Scientist: The target is a KEOPS complex subunit from Candidatus Bathyarchaeota. The site spans helices, a strand and nearby loops, and the binder is an antibody Fv, numbered sequentially along each chain.

Target: MGKARFKATIRFEAKNFRVAKAIALSVTPDNLTAPKGLKVKTMAVGRMVVSTVECNKSFETFLSTINDLIVCLQATEKSLRVV

Starting binder: VH: QVQLQQSGPGLVKPSGTLSLTCAVSGASINEENQFSWVRQSPGRGLEWIGGIFVDGTPYYSPSLKSRVTMSVDQPKNQFSLHLTSVTAADTAVYYCAREGILDEYWGQGTLVTVSS VL: DIQLTQSPSSLSVSVGDRVTITCRASQAIYRLLAWYQQKPGKAPKLLLYAVNIRLSGVPSRFSGSGSGTDFTLTISSLQPEDFATYYCQHSDDVYFFGGGTKVEIK

The predicted pose of the binder on its target:
């Protein structure tokens, strides 16, 4: 049972590893509390932020989850720039 | 339980090379981690030396870049620091660290003295 | 170069006290500021990352805030195990540590 009905990977390059780590760490609590049927994991690989979403629910739930994740990633990245 | 064990000589002659190894146990070295060296001395405080990723890509402190080499030996689950042309200013406690997303582990520290 | 100035350099407090430690950067920095705890003879331990994000296993009594040049670490109710030296650290492509704040028993 390892294969999800829907899977997406979101990748983007951060300024450096510390930014990538901060973004990944900031969203990880939300990822760990995902509802049943959803698995969200975010990691930092070098400067790259990599998020995966696996969904065994409806396609609509899958798209909503991706949209929320992208919003969260963007908000987190912007918050690190606040001076 | 993840542990980092440092090894290497505690005494180095001026103009020689400081060499330290950090062995990781309780977890495999993987792509989600950065492996770092930090040193501490009364005169300089805490100072980051550099970091390296599992693919061998290093990032060095600009002030030390010309004298620093780091490496990862993934089969041995180890990473290493080499600092060349040492002087008394390089006398410090040297720490290795493994940075993950949710955690960070440090070695026990190695006092390295640069002296004749 | 960015300098991080911590204040106070030391303080004497009692168990249960609210403790506030400040870290001031010499110029405005991104919110890539971390807080470390170090006990004598031990390696530093990361408590907070990116100003206010607690690492796994760090008690909720530790909190952080700030932006620009002024950052704080707060311990809401000091416990016996919290007597230590605390360092701020800014990490970008170049890493800087503050000079430390020693928290001692009164």
């Amino acid at each position: 049972m390892g294969k999800a009905r829907f899977k997406a990977t979101i990748r983007f390059e951060a300024k450096n590893f510390r930014v990538a780590k901060a973004i990944a760490l900031s969203v990880t609590p939300d990822n760990l509390t995902a509802p049943k049927g959803l698995k969200v994991k975010t990691m930092a690989v070098g400067r790259m932020v990599v998020s995966t979403v696996e969904c065994n629910k409806s396609f609509e739930t899958f798209l909503s989850t991706i949209n929320d994740l992208i919003v969260c990633l963007q908000a987190t990245e912007k918050s690190l720039r606040v001076v | 339980q993840v542990q980092l064990q440092q090894s290497g000589p505690g005494l180095v002659k001026p103009s020689g090379t400081l060499s330290l190894t950090c062995a990781v146990s309780g977890a495999s070295i993987n792509e989600e981690n950065q492996f770092s060296w930090v040193r501490q001395s009364p005169g300089r405080g805490l100072e980051w030396i550099g970091g390296i990723f599992v693919d061998g890509t290093p990032y060095y402190s600009p002030s030390l870049k010309s004298r620093v080499t780091m490496s990862v030996d993934q089969p041995k689950n180890q990473f290493s620091l080499h600092l060349t042309s040492v002087t008394a200013a390089d006398t410090a406690v040297y720490y290795c660290a493994r940075e993950g997303i949710l955690d960070e582990y440090w070695g026990q520290g190695t006092l390295v003295t640069v002296s004749s | 170069d960015i300098q991080l100035t911590q204040s106070p350099s030391s303080l004497s407090v009692s168990v249960g006290d609210r403790v506030t430690i400040t870290c001031r950067a010499s110029q405005a920095i991104y919110r890539l500021l971390a807080w470390y705890q170090q006990k004598p003879g031990k390696a530093p331990k990361l408590l907070l990352y990116a100003v206010n994000i607690r690492l796994s296993g760090v008690p909720s009594r530790f909190s952080g805030s700030g932006s620009g040049t002024d950052f704080t670490l707060t311990i809401s109710s000091l416990q016996p195990e919290d007597f230590a030296t605390y360092y701020c650290q800014h990490s970008d492509d170049v890493y800087f540590f503050g000079g430390g704040t020693k928290v001692e028993i009164k």

Colleague: All structures and binding outcomes here are computed rather than measured.

Scientist: What do VH I101→V in CDR-H3 and VL S91→G in CDR-L3 do together?

Colleague: This mutant is predicted to bind more tightly and becomes the parent sequence. Valine keeps isoleucine's contacts with target A24 and A44 but gives up L25 and M43. Where serine rests against target R18, glycine makes a backbone hydrogen bond. VL L32 also gains one to that arginine, and VH E99 settles against target F17 and K21, though VH E32 loses its salt bridge to target K41. Smaller side chains may allow a closer fit, but neither edit can be credited alone.

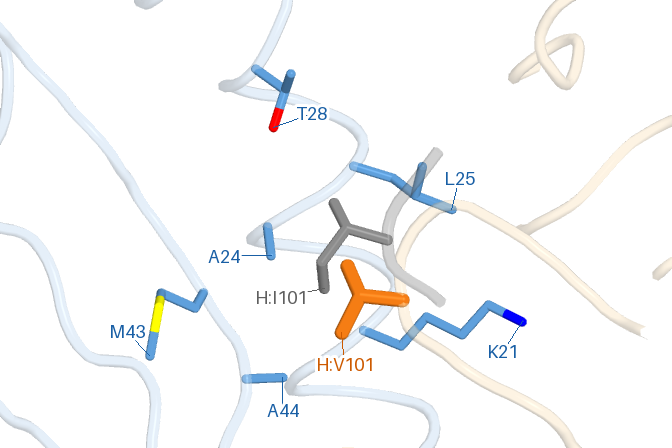
VH I101→V is shown near target A24, L25, M43 and A44, with the old side chain gray, the new one orange and target residues blue. Each close-up shows one of several predicted models, with close polar atoms joined by dashes; the discussion ignores those that don't recur across predictions.

Scientist: What about VH N30→T in CDR-H1 with VL L32→D in CDR-L1?

Colleague: Predicted binding is about the same, so the parent sequence stays. Neither residue at VH 30 steadily contacts the target. At VL 32, leucine's contacts with target R18, V19 and L80 give way to a salt bridge with target K15 and a hydrogen bond to N16. Target R18 finds new partners in VH E99 and VL Y36, so polar gains may offset the lost packing.

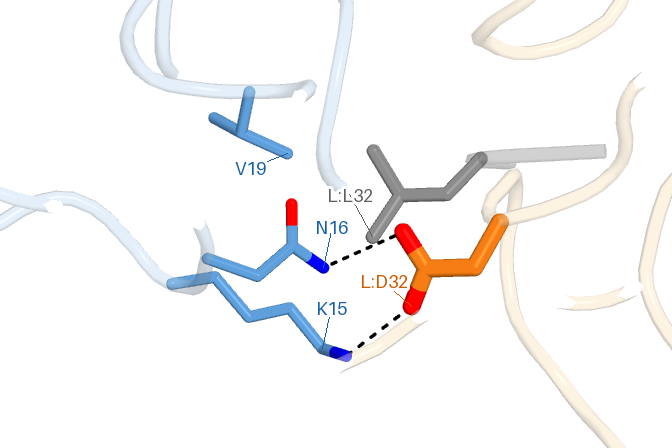
VL L32→D is shown near target K15, N16 and V19, with the old binder overlaid on the new pose.

Scientist: And VH E32→Q in CDR-H1 with VL N52→G in CDR-L2?

Colleague: The pair leaves predicted binding essentially unchanged and is not kept. Glutamine lies against target V45, which glutamate only grazes, while VL 52 has no consistent contact either way.

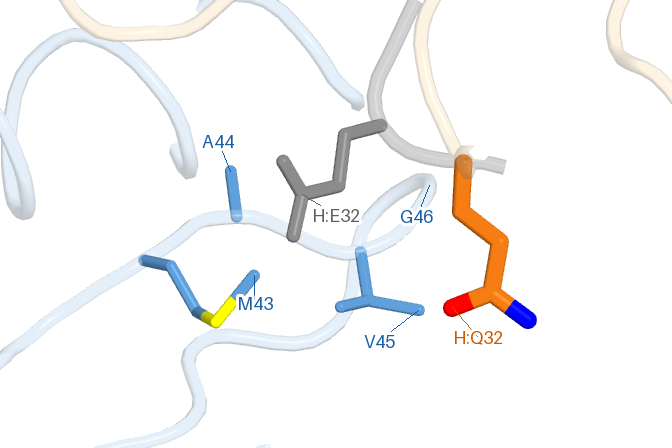
VH E32→Q appears beside target M43, A44, V45 and G46.

Scientist: How do VL D92→Y and VL Y95→K, both in CDR-L3, fare?

Colleague: They are predicted to diminish binding greatly. In the parent sequence, the aspartate forms a salt bridge with target K15 and the tyrosine lies against target R18. The mutant cannot be placed reliably, so its contacts are unknown. Removing an acid and adding a base plausibly suits this positive patch poorly.

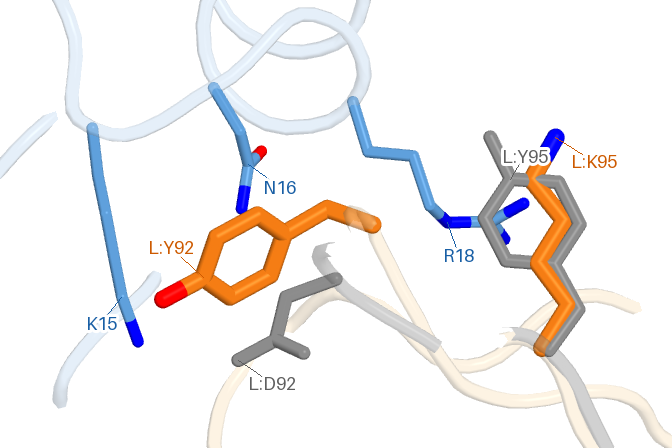
VL D92→Y and VL Y95→K are overlaid on the parent pose near target K15, N16 and R18.

Scientist: What happens with VH L102→R in CDR-H3?

Colleague: Binding is predicted to hold level, and leucine stays. Leucine touches target T28, whereas arginine hydrogen-bonds to it and to the backbone of target A24 and T42, while leaning on L25. The cost of ordering and desolvating a long, charged side chain may cancel those gains.

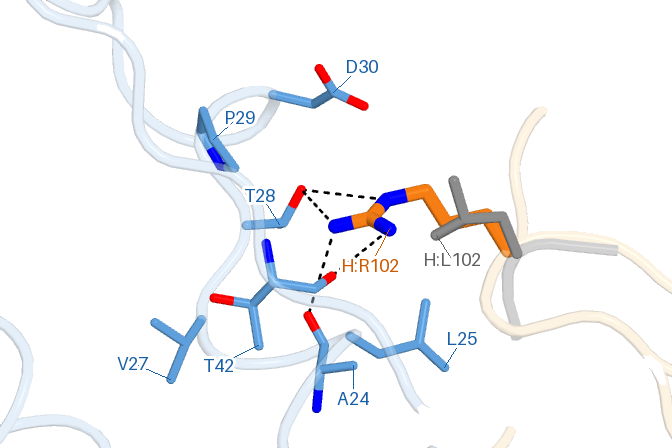
VH L102→R is drawn with target A24, L25, T28 and T42.

Scientist: What does VL L32→S do?

Colleague: The mutant is predicted to bind far more weakly. Leucine nestles among target R18, V19 and L80, and with serine no dependable arrangement emerges. Serine probably sacrifices that packing without the compensating salt bridge available to aspartate.

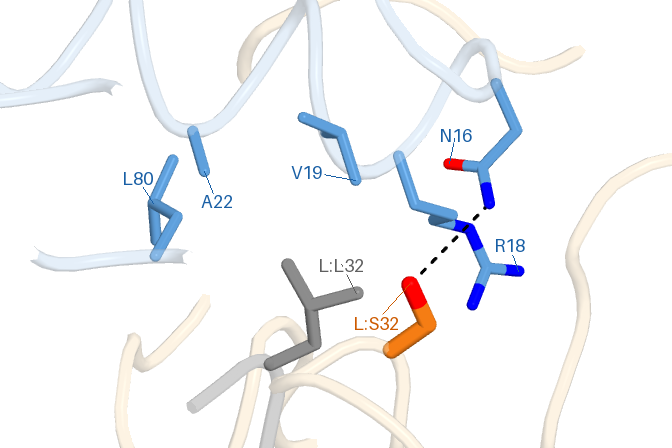
VL L32→S is shown among target R18, V19, A22 and L80.

Scientist: Suppose VL A28→R in CDR-L1 comes with VL D92→I?

Colleague: Together they are predicted to diminish binding sharply. The alanine touches target V83 and the aspartate pairs with target K15, but where their replacements sit is uncertain. Isoleucine cannot form that salt bridge, and arginine may be too bulky; either could be responsible.

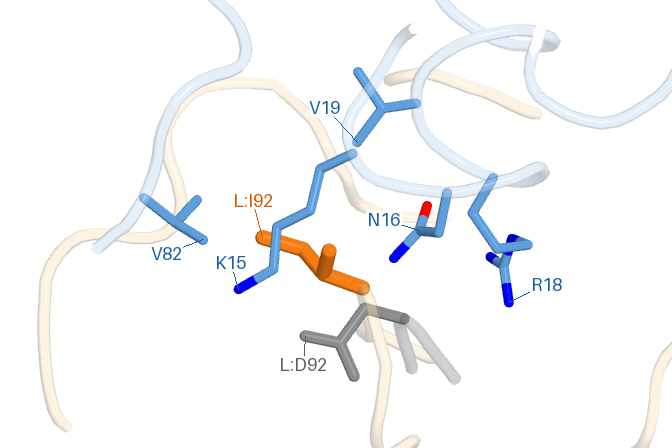
VL D92→I appears near target K15, N16 and R18.

Scientist: And VL D92→T by itself?

Colleague: It is predicted to bind more weakly, so aspartate stays. Threonine rests against target N16 instead of pairing with K15, and VL L32 loses its backbone hydrogen bond to target R18. This isolated edit suggests that the negative charge helps anchor VL.

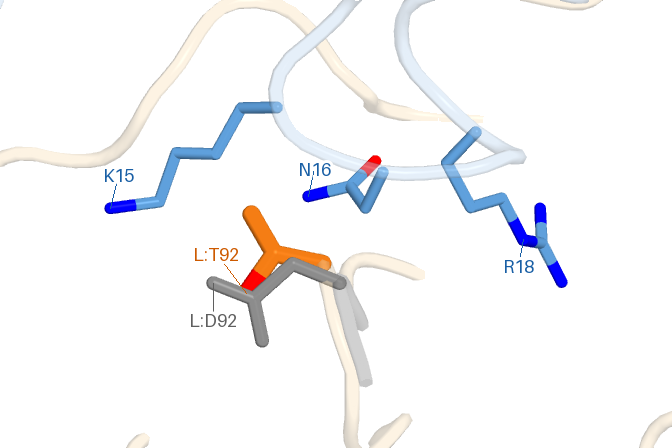
VL D92→T is drawn beside target K15, N16 and R18.

Scientist: How about VH E99→D in CDR-H3?

Colleague: No real change in binding is predicted, and glutamate is retained. Both acids touch target F17 and form a salt bridge with target K21, so either length seems to serve. Added backbone hydrogen bonds, from VL Q89 to target R18 and VL D92 to target N16, bring no evident advantage.

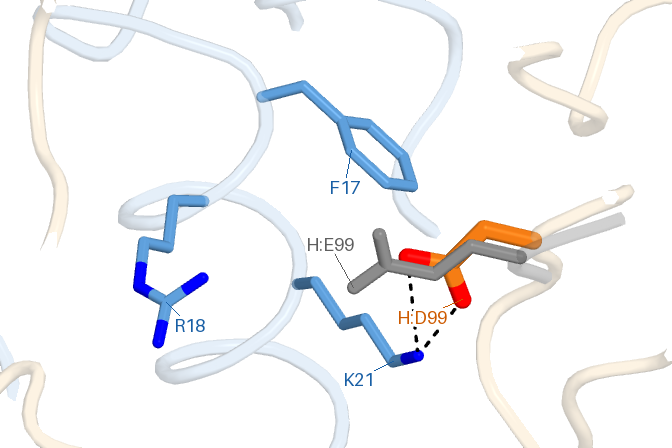
VH E99→D is shown with target F17, R18 and K21.

Scientist: What comes of VH E31→G in CDR-H1 with VL L32→P?

Colleague: That combination is predicted to bind much more weakly. It replaces side chains that meet target V45 and the target's V19 and L80 patch, respectively, and its placement is unresolved. Proline lacks a backbone NH and may distort CDR-L1, although the glycine could contribute too.

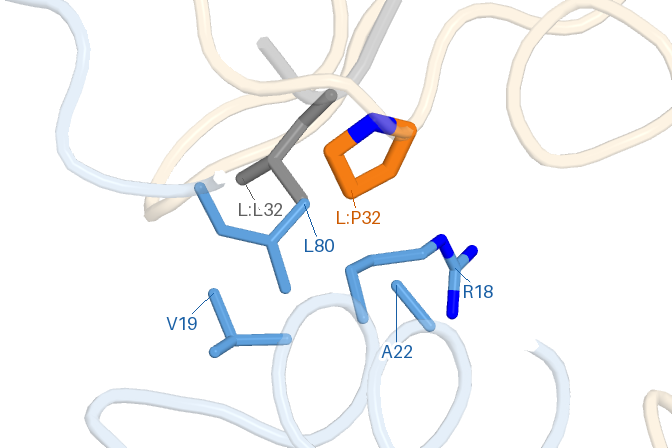
VL L32→P appears among target R18, V19, A22 and L80.

Scientist: What is the effect of VL I53→E in CDR-L2?

Colleague: This edit is predicted to diminish binding severely. Isoleucine covers target L25 and S26, while the mutant yields no trustworthy contacts. A carboxylate is probably a poor partner for the nonpolar leucine.

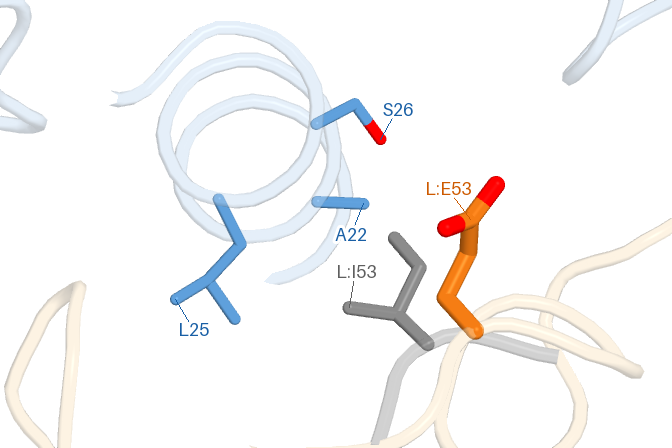
VL I53→E is drawn near target A22, L25 and S26.

Scientist: And VH E99→K together with VL L32→Y?

Colleague: The mutant is predicted to bind far more weakly. The original glutamate pairs with target K21 and the leucine fits against target V19 and L80; the new geometry is unclear. Charge repulsion from lysine and crowding by tyrosine are both plausible, and cannot be separated here.

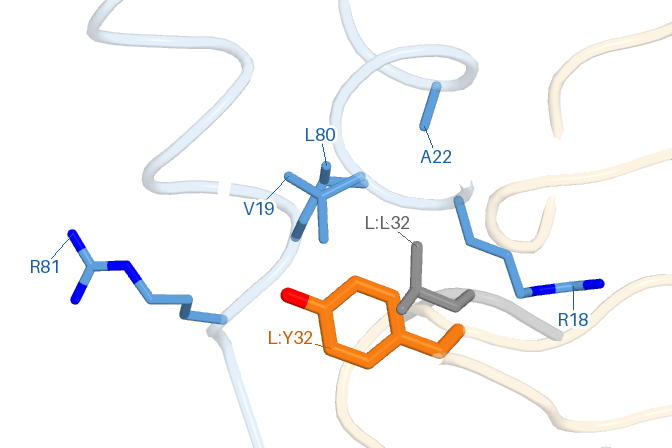
VL L32→Y is overlaid on the parent pose near target R18, V19 and L80.

Scientist: Where does VL R31→G in CDR-L1 lead?

Colleague: It is predicted to diminish binding. Arginine hydrogen-bonds to the backbone of target S79, joins target L80 backbone to backbone, and lies along L80 and V82. Glycine merely brushes target L80, suggesting that the side chain helps hold the backbone in position.

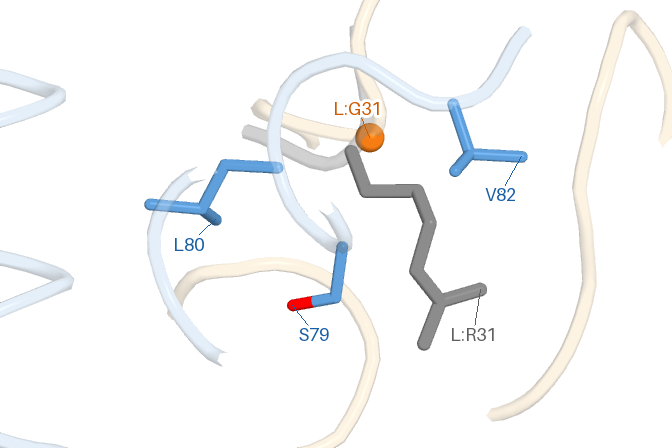
VL R31→G is shown beside target S79, L80 and V82.

Scientist: What about the framework edit VL Y49→T?

Colleague: Predicted binding is comparable, and the parent sequence stands. Tyrosine spreads across target R18, K21, A22 and L25, whereas threonine just skims L25, and VH V101 loses touch with target A44. The contacts do not explain why this is tolerated.

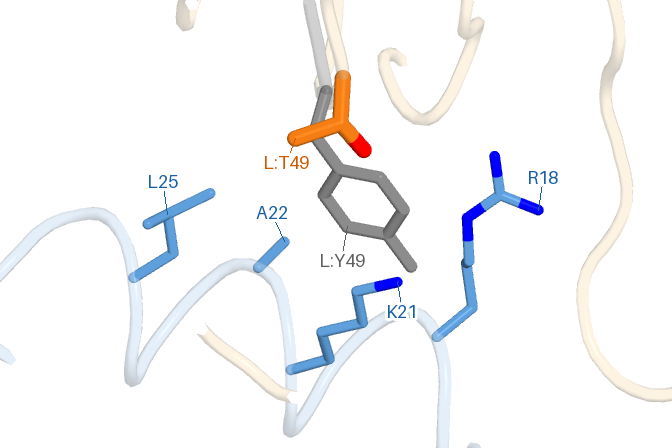
VL Y49→T appears with target R18, K21, A22 and L25.

Scientist: How do VH E31→Y and VL A28→Y do as a pair?

Colleague: They are predicted to diminish binding drastically. The glutamate meets target V45 and the alanine target V83, but the tyrosines cannot be located with confidence. One or both rings may be too large for these edges of the site.

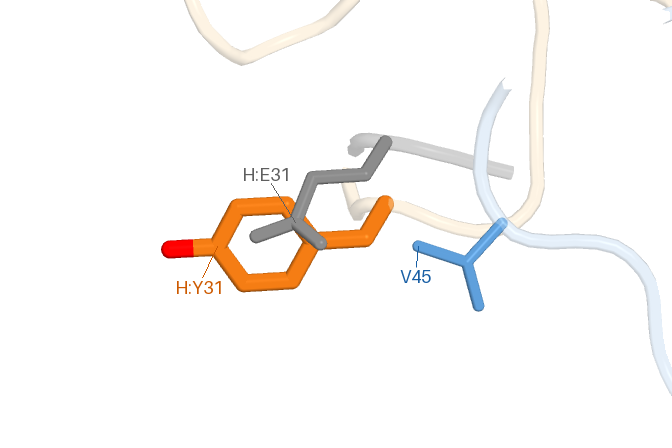
VH E31→Y is drawn next to target V45.

Scientist: What happens with VL L32→V?

Colleague: Valine is predicted to boost binding and joins the parent sequence. It preserves leucine's backbone hydrogen bond to target R18 and its contacts with R18, V19 and L80, while VL Y30 now reaches target V19. A shorter side chain that remains nonpolar may let the loop sit more snugly.

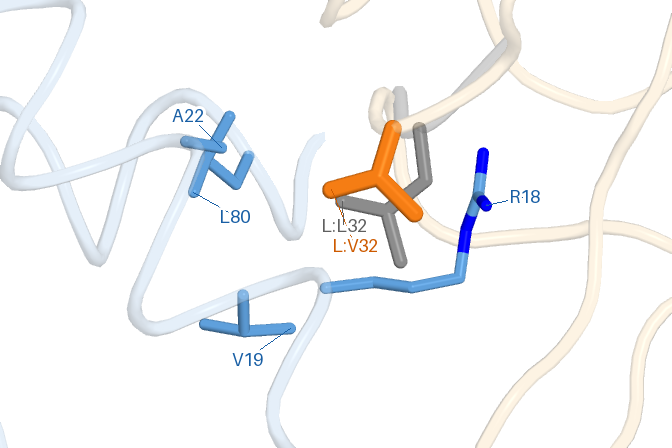
VL L32→V is shown among target R18, V19, A22 and L80.

Scientist: And VH F35→L in CDR-H1?

Colleague: This mutant is predicted to bind more tightly, and the edit is carried forward. Neither side chain has a lasting target contact, though VL Q89 gains a backbone hydrogen bond to target R18. That bond also appears with VH E99→D without benefit, so it is an incomplete explanation. An indirect effect on packing within the Fv is possible.

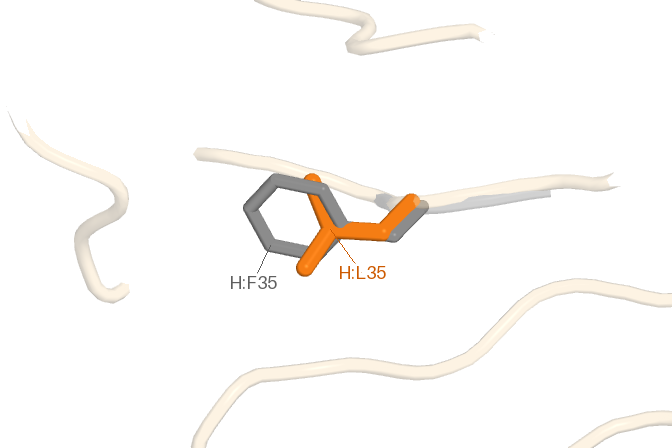
VH F35→L is shown with no target residue near enough to draw.

Scientist: Which design is best overall?

Colleague: The one carrying VH F35→L, VH I101→V, VL L32→V and VL S91→G. It is predicted to bind far more tightly than the starting binder, with a confidently modelled interface.

Final binder: VH: QVQLQQSGPGLVKPSGTLSLTCAVSGASINEENQLSWVRQSPGRGLEWIGGIFVDGTPYYSPSLKSRVTMSVDQPKNQFSLHLTSVTAADTAVYYCAREGVLDEYWGQGTLVTVSS VL: DIQLTQSPSSLSVSVGDRVTITCRASQAIYRVLAWYQQKPGKAPKLLLYAVNIRLSGVPSRFSGSGSGTDFTLTISSLQPEDFATYYCQHGDDVYFFGGGTKVEIK

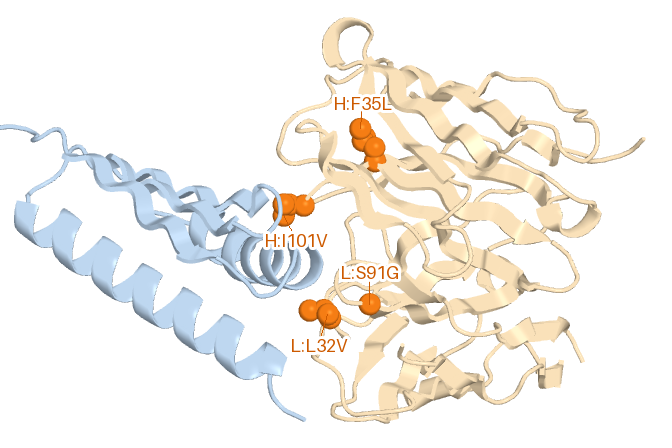
The whole complex shows the target in pale blue, the binder in pale orange and the side chains that differ from the start as orange spheres.

Scientist: So what does this target want from a binder?

Colleague: The predictions favor acids facing its lysines: aspartate at VL 92 for target K15, and glutamate or aspartate at VH 99 for target K21. They favor nonpolar side chains on its hydrophobic patches, with VL V32 against target V19 and L80 and VL I53 against target L25, plus VL R31 alongside target L80. Modest trimming is favored too, as with VH L35 and the pairing of VH V101 with VL G91.

They argue against removing the VL 92 acid, or placing glutamate at VL 53, glycine at VL 31 or serine at VL 32. Proline or tyrosine at VL 32, lysine at VH 99 or VL 95, bulk at VL 28 and replacements at VH 31 are suspect, though seen only in paired edits. Extra contacts alone, as at VH 102, do not ensure tighter predicted binding.